Our target is a bacterial mitomycin resistance protein, and our binder is a nanobody of 125 residues.

The target sequence: MAESTRRLGDLISIGPAMLRDFELLRIRSVVQLARQNPERMYSTLNRLTGKRQDPCVLDTFCAAVAQAKNPRLPAEQCAWWYWSKKRKTGKK

The starting nanobody: QVQLVESGGGSVQAGGSLRLSCAASGSTSSIHGFGWFRQAPGKEREGVAALMREGDITYYANSVKGRFTVSLDNAKNTVYLQMNSLKPEDTALYYCAADRARWGGSLSAYFYDYWGQGTQVTVSA

Here is the predicted structure of the unmutated complex.
């Protein structure tokens, strides 16, 4: 039941601040989130708020989208720091 | 319903050490991460150290790596910041913050829902 009817707030790494940003981005469901591109979400949020967000916000968007696409995502990949490490090492 | 109270601030000469404490009370079982932040006069608040309860993972700002250590005493719901080799540029009001996102938290203030009143650290040359 939880896997098929997940709310955005049920996702790991997603708290009140991220839920507010999903509202700004007009993302209202896990199904919608699964179709999103995390980098586009990040750039759109920066544009809407007029402020360059901390890169950890992008990492959290990556974790969120991955969970939305795969209800059985390995726990390691649900953590924003997995994506942070991947981003930093991919730049080298 | 989470309250955070910092203590342990004070004045110290460069090269000295201080240990900050942050006691959490209230609905503390919902807290998944802690952060230490600081704000010097005329500067923006910056993340200093963060600790994620899940996996006992820690993060540090580059300016404090090797000098500061964050730790958590789960039995007392108290997070600590051990500050060694203090420099005048470490002078700031230090805040404790708590994050309710499961596996959330970071050096970014954006993620934190609860904040303490702050404790002053002054490092003289």

The site takes in a target loop from Ile12 to Gly15 and the helix after it, a stretch from Gln53 to Thr60, and a region around Trp80 and Trp81. It offers aromatic and aliphatic surfaces alongside two acids, Asp21 and Asp54.

Every structure and binding effect here is computed, not measured, and may be mistaken. Numbering runs sequentially along each chain, not by an antibody scheme. Mutations are always in the binder, and each variant is compared with the current lead. At first that is the starting nanobody, which the modelling cannot place reliably on the target.

## Variant 1: Ala101Ile

We begin in CDR3, the third binding loop, where Ala101 has no known partner. If we introduce Ala101Ile, what we see is looser predicted binding. The placement stays uncertain, so we cannot say whether the larger, branched side chain gets in the way.

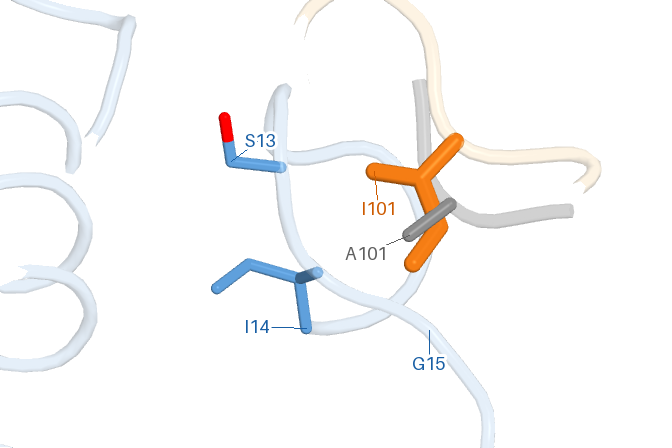
Ala101Ile, with the old side chain in gray, the new one in orange, and the target's Ser13, Ile14 and Gly15 in blue. Here and below, any dashes link polar atoms that lie close in one sampled model; a bond that most other predictions lack is treated as absent in the text.

## Variant 2: Ser106Ile and Phe111Ile

Next, a small polar residue and an aromatic one in CDR3, neither with established contacts, both become isoleucine. The predicted effect is that binding gets weaker. No dependable complex emerges, and we cannot divide the blame between them.

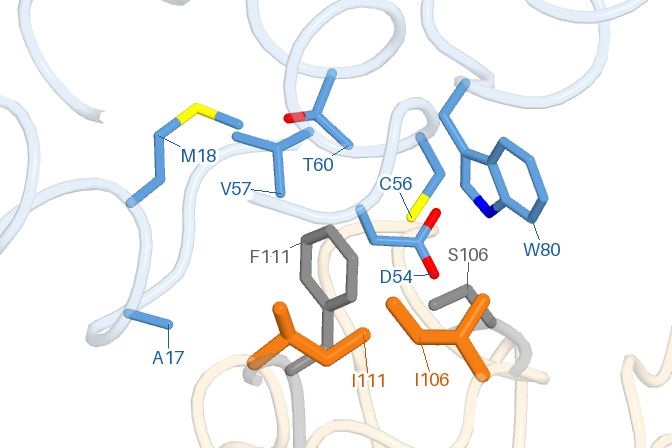
Phe111Ile and Ser106Ile, shown with target residues including Met18, Cys56, Val57 and Trp80.

## Variant 3: Arg102Gln and Tyr110Leu

These mutations remove a positive charge and a phenol ring from CDR3, where we have no contacts to consult. With both, the binder is predicted to hold the target less firmly. Its position is still too doubtful to suggest why.

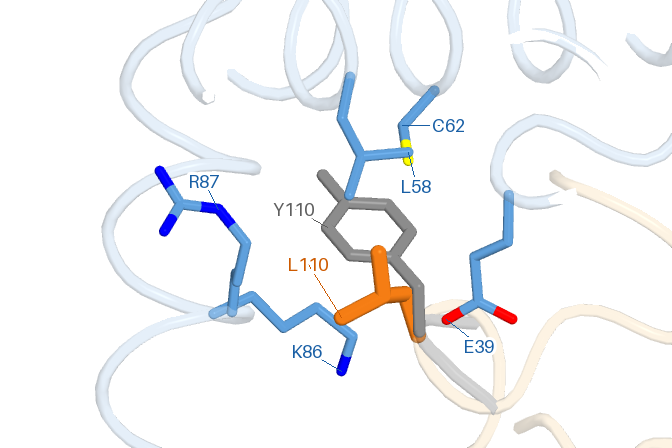
Tyr110Leu with the target's Glu39, Leu58 and Cys62, the old binder superimposed on the new pose.

## Variant 4: Tyr59Arg, Ser106Pro, Tyr110Lys and Phe111His

Here we change Tyr59 in CDR2 and three CDR3 residues, all without assigned partners. The predicted outcome for binding is a decline. Trading three aromatic side chains for more polar ones may sacrifice useful packing surface, but there is no trustworthy structure to check.

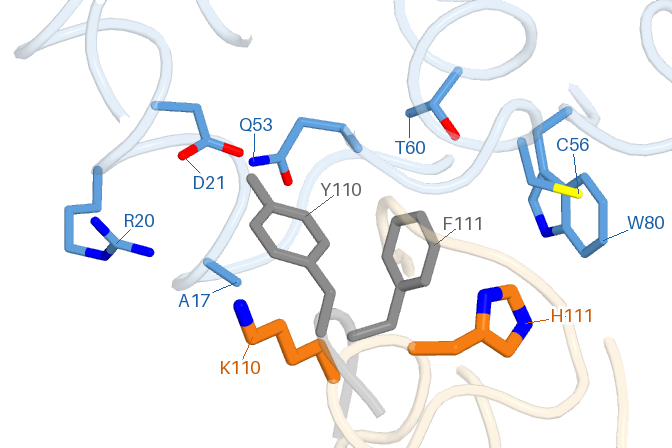
Tyr110Lys and Phe111His, shown with target residues including Asp21, Gln53, Cys56 and Thr60.

## Variant 5: Tyr110Ala and Phe111Leu

Take just the neighbouring CDR3 rings, whose contacts are unknown. If we introduce Tyr110Ala and Phe111Leu, we expect looser binding. The complex remains unresolved, though repeated losses hint that at least one of these rings is useful.

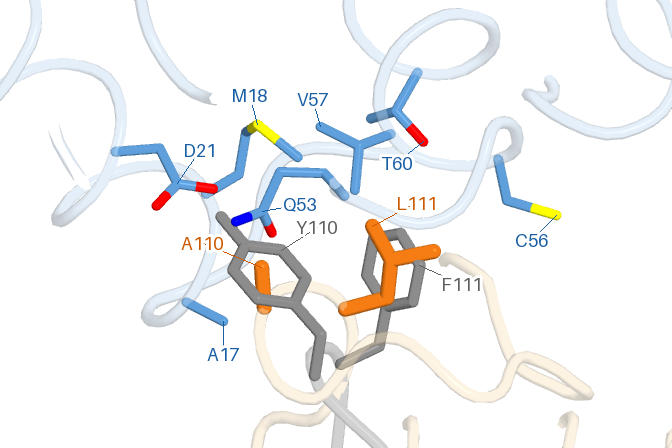
Tyr110Ala and Phe111Leu, shown with target residues including Met18, Asp21, Val57 and Thr60.

## Variant 6: Tyr59His, Gly104Pro, Tyr110Ile and Asp113Leu

This set alters CDR2, restricts the CDR3 backbone, and removes a ring and an acid from that loop. None of the old residues has a reliable partner. The predicted effect is weaker binding, with no firm placement to single out a cause.

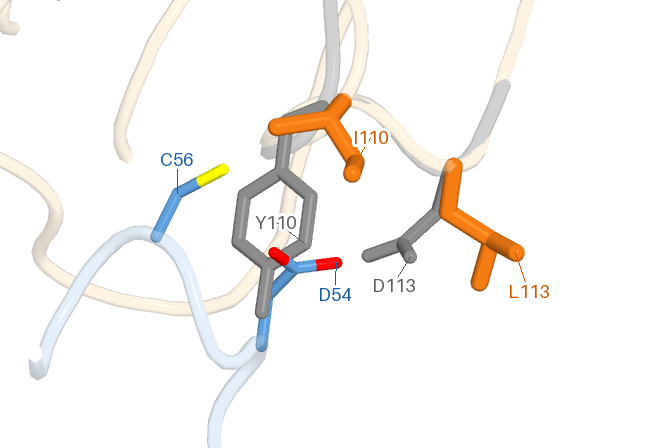
Tyr110Ile and Asp113Leu with the target's Asp54 and Cys56, the old binder overlaid on the new pose.

## Variant 7: Ile57Phe and Ala101Tyr

Now we add rings at one position in CDR2 and one in CDR3, neither with known contacts. With Ile57Phe and Ala101Tyr, the modelled binder holds the target less firmly. The added bulk produces no convincing interface.

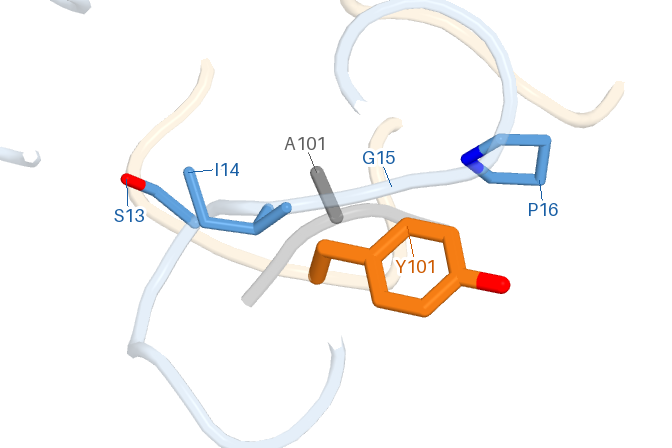
Ala101Tyr, shown with the target's Ser13, Ile14, Gly15 and Pro16.

## Variant 8: Ala101Gly

A single change is made: Ala101Gly strips the methyl group from this still unplaced CDR3 residue. The computed outcome is a decline, again without a reliable structure. Since isoleucine also loses, alanine may offer a useful balance of small size and backbone restraint.

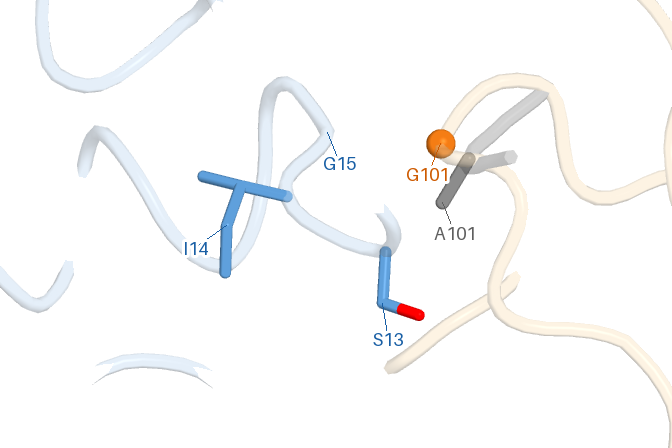
Ala101Gly, shown with the target's Ser13, Ile14 and Gly15.

## Variant 9: Met52Phe and Glu54Phe

We move to CDR2, where the binder's Met52 and Glu54 have no identified partners. If we turn both into phenylalanine, we see looser predicted binding. Two more hydrophobic rings are not enough to settle the nanobody on the target.

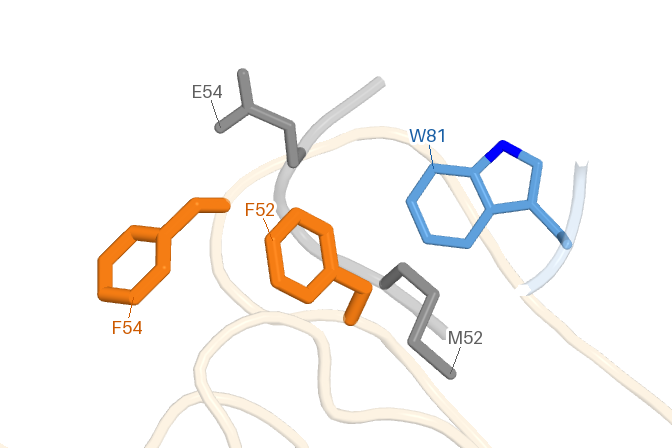
Met52Phe and Glu54Phe, shown with the target's Trp81.

## Variant 10: Ala101Thr, Arg102Tyr, Gly104Met and Ser108Arg

These mutations reshape much of CDR3 and shift a positive charge along it, again with no starting contacts to go on. The expected effect is that binding weakens. The model is too uncertain to tell us about any one of them.

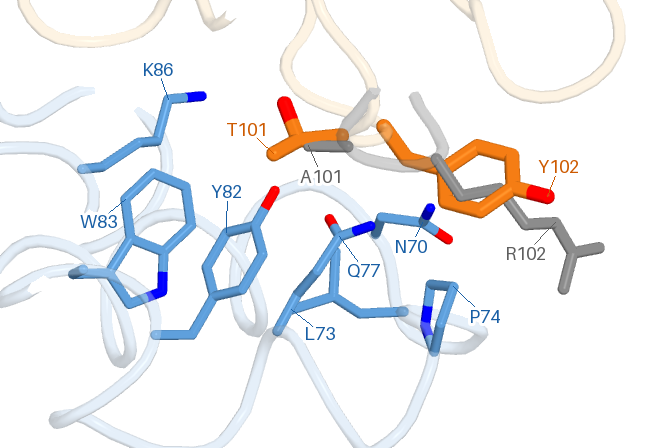
Arg102Tyr and Ala101Thr with target residues including Leu73, Tyr82 and Trp83, the old binder superimposed on the new pose.

## Variant 11: Trp103Glu

Trp103 is a large CDR3 aromatic whose surroundings are undefined. With Trp103Glu, the binder is expected to hold the target less firmly. No clear complex forms, but a charged side chain is plausibly a poor substitute for so much nonpolar surface.

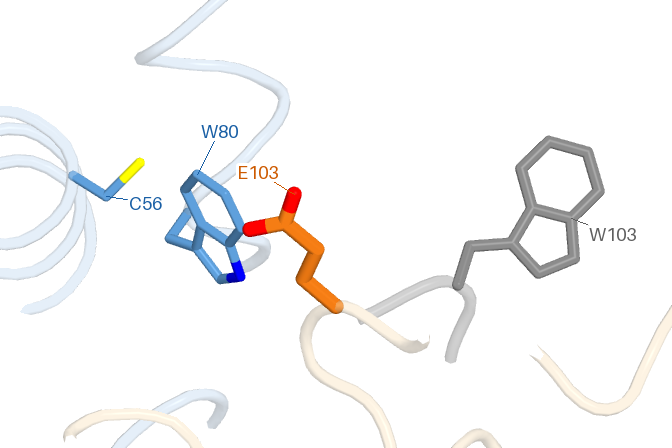
Trp103Glu with the target's Cys56 and Trp80, the old binder overlaid on the new pose.

## Variant 12: Met52Gln, Glu54Phe, Ala101Asn and Tyr110Phe

We make two changes in CDR2 and two in CDR3, all at residues without dependable contacts. The predicted outcome is a decline, and the placement stays doubtful. Tyr110Phe removes only a hydroxyl, but its companions keep us from judging that group's worth.

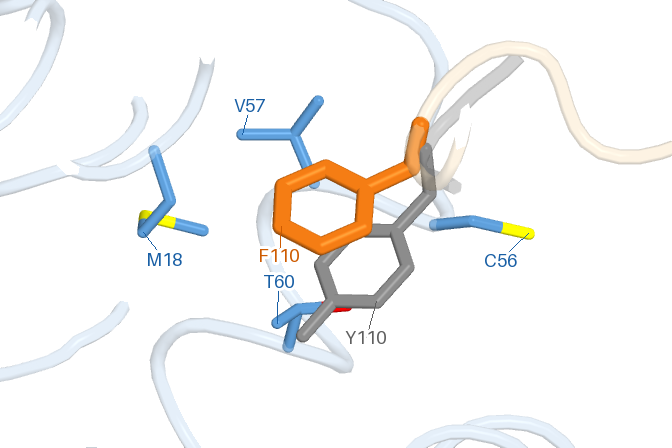
Tyr110Phe with the target's Met18, Cys56, Val57 and Thr60, the old binder superimposed on the new pose.

## Variant 13: Ser108Leu

Ser108 is a small polar CDR3 residue with no partner we can name. If we introduce Ser108Leu, we see looser binding in the prediction. This position may prefer polar chemistry, though we lack a credible structure to confirm it.

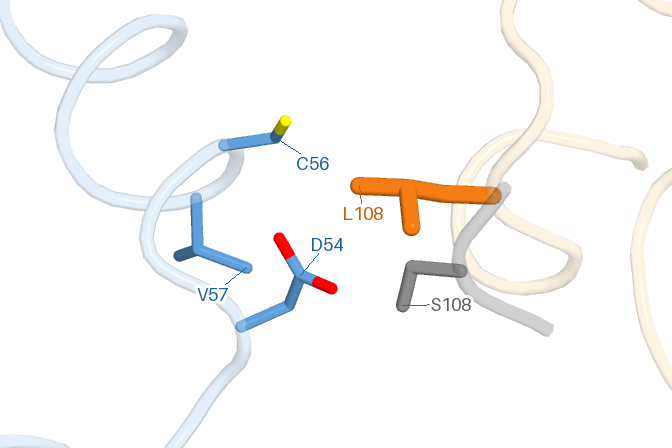
Ser108Leu, shown with the target's Asp54, Cys56 and Val57.

## Variant 14: Ser108Lys

The same unplaced serine now becomes long and positively charged. The predicted effect of Ser108Lys is that binding gets stronger, and this variant becomes the current lead.

We now have a complex we can interpret. Lys108 forms a salt bridge with the target's Asp54 and lies against its Cys56 and Trp80. Lysine probably suits the spot because its amino group pairs with the acid while its hydrocarbon stem covers nonpolar surface. Leucine offers only the latter. Arginine could offer both, but we saw it only among other mutations.

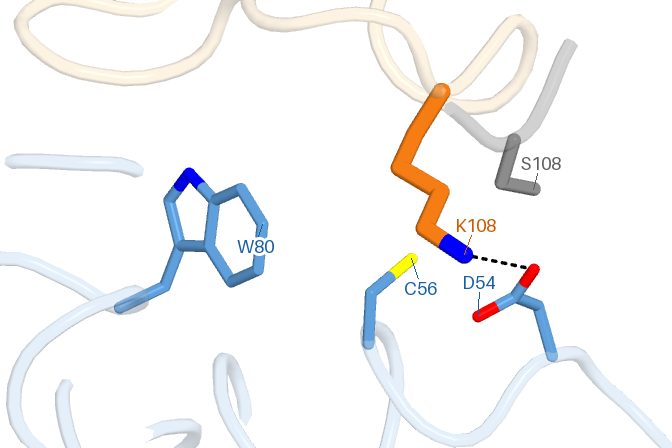
Ser108Lys, shown with the target's Asp54, Cys56 and Trp80.

## Variant 15: Met52Ile, Gly55Val, Asp56Gly and Lys108Ser

In the current lead's CDR2, Met52 rests on the target's Trp81, while Gly55 and Asp56 make no lasting contact. Lys108 holds the salt bridge we just saw. With Met52Ile, Gly55Val, Asp56Gly and Lys108Ser, the binder is predicted to hold the target far more firmly. All four carry forward.

The binder's Ile52 keeps the contact with target Trp81, and its Val55 and Ile57 join in. Its Tyr59 now meets target Trp80, while Gly56 stays out of contact. Ser108 sits against target Asp54 without the salt bridge. Elsewhere, the binder's Arg102 gains a hydrogen bond to the backbone of target Asp10. Backbone hydrogen bonds from the binder's Trp103 and Gly104, to target Ser13 and Trp80 respectively, disappear, as does binder Tyr110's contact with target Cys56.

A reasonable inference is that branched hydrophobic side chains gathered around Trp81 outweigh these losses, though no mutation is isolated. The salt bridge is evidently dispensable in this setting.

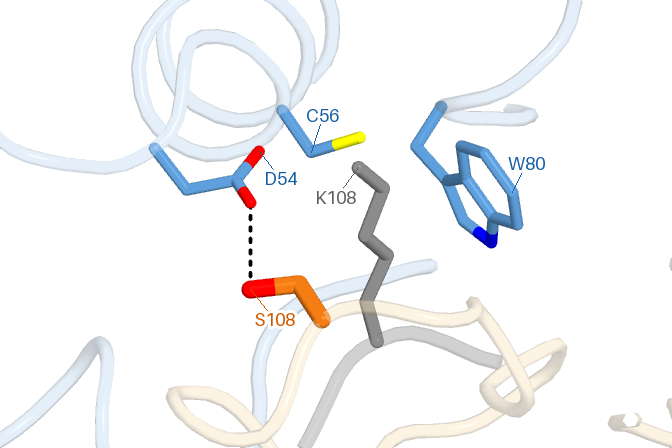
Lys108Ser, shown with the target's Asp54, Cys56 and Trp80.

## Variant 16: Ile52Asn, Tyr110Lys, Phe111Pro and Asp113Tyr

All four of these binder residues touch the target. Ile52 contacts Trp81, and Asp113 contacts Pro16. Tyr110 lies against the target's Ala17, Met18, Asp21 and Val57, hydrogen bonding to Asp21 and the Ala17 backbone. Phe111 covers the target's Cys56, Val57 and Thr60.

We make the four changes together, and the predicted outcome is a steep decline. The nanobody can no longer be placed reliably, so we keep the current lead. Losing both rings while putting a polar residue beside Trp81 probably undermines several contact patches at once, and proline may also distort CDR3.

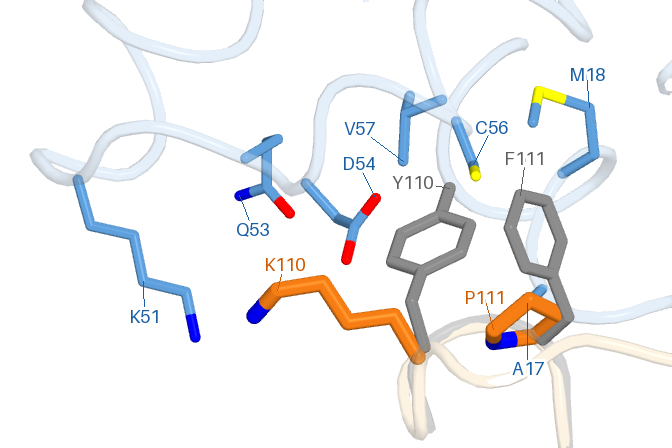
Tyr110Lys and Phe111Pro with target residues including Ala17, Met18, Cys56 and Val57, the variant overlaid on the earlier design's pose.

## Variant 17: His32Gly and Asp113Val

The binder's His32, in CDR1, makes no persistent contact, while its Asp113 sits against the target's Pro16. If we introduce His32Gly and Asp113Val, we see tighter predicted binding, and both are kept.

Gly32 also stays off the target, and Val113 preserves the Pro16 contact. The binder's Tyr110 gains contact with target Gln53 but loses its hydrogen bond to the Ala17 backbone. Binder Arg102 gives up its bond to target Asp10, and binder Ser108 stops packing against target Asp54, although it hydrogen bonds to that acid in this model.

Valine plausibly suits proline's nonpolar ring better than a charged aspartate does. Still, leucine and tyrosine appeared here in losing combinations, and Gly32 could be helping indirectly, so the credit is uncertain.

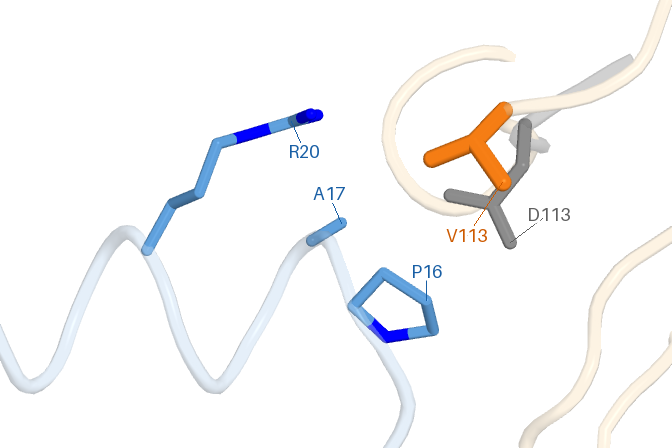
Asp113Val, shown with the target's Pro16, Ala17 and Arg20.

## What the target wants

Variant 17 is the best design overall, with a confidently modelled interface and much stronger predicted binding than the start. It carries His32Gly, Met52Ile, Gly55Val, Asp56Gly and Asp113Val, with position 108 back at serine.

Its sequence: QVQLVESGGGSVQAGGSLRLSCAASGSTSSIGGFGWFRQAPGKEREGVAALIREVGITYYANSVKGRFTVSLDNAKNTVYLQMNSLKPEDTALYYCAADRARWGGSLSAYFYVYWGQGTQVTVSA

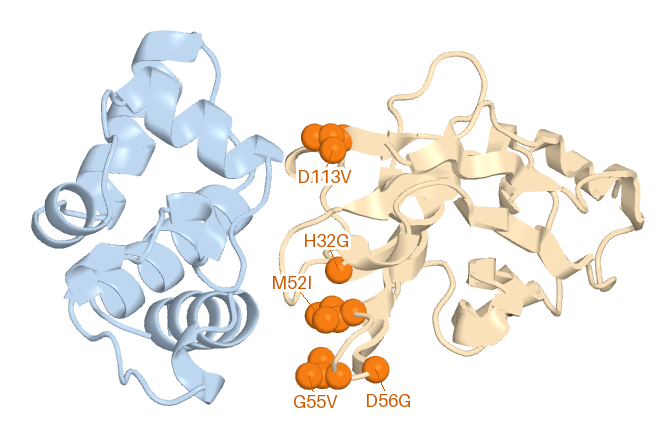
The whole final complex, with the target in pale blue, the binder in pale orange, and side chains that differ from the start as orange spheres.

The predictions favor hydrophobic cover for the target's two tryptophans. The binder's Ile52, Val55 and Ile57 surround Trp81, while its Tyr59 and Ser106 meet Trp80. Binder Trp103 spans the target's Ile12, Ala75, Ala79 and Trp81, and its backbone hydrogen bonds to Trp80.

They also favor keeping the aromatic pair in CDR3. Tyr110 hydrogen bonds to the target's Asp21 and touches its Gln53 and Val57, while Phe111 covers the target's Met18, Cys56, Val57 and Thr60. Binder position 108 appears to want a polar partner for target Asp54, and serine suffices.

Along the target's stretch from Ile12 to Pro16, the models favor a small alanine at binder position 101, against Ser13 and Ile14. Beside it, binder Arg102 pairs backbone to backbone with Ser13, and the binder's Arg100 and Val113 flank Pro16.

On their own, isoleucine or glycine at 101, glutamate at 103 and leucine at 108 are all disfavored, though only in the poorly placed starting nanobody. Every combination that replaces Tyr110 or Phe111 also loses, as does every one that adds rings to CDR2. The predictions favor keeping the existing aromatics and bringing compact, branched side chains to the target's Trp81.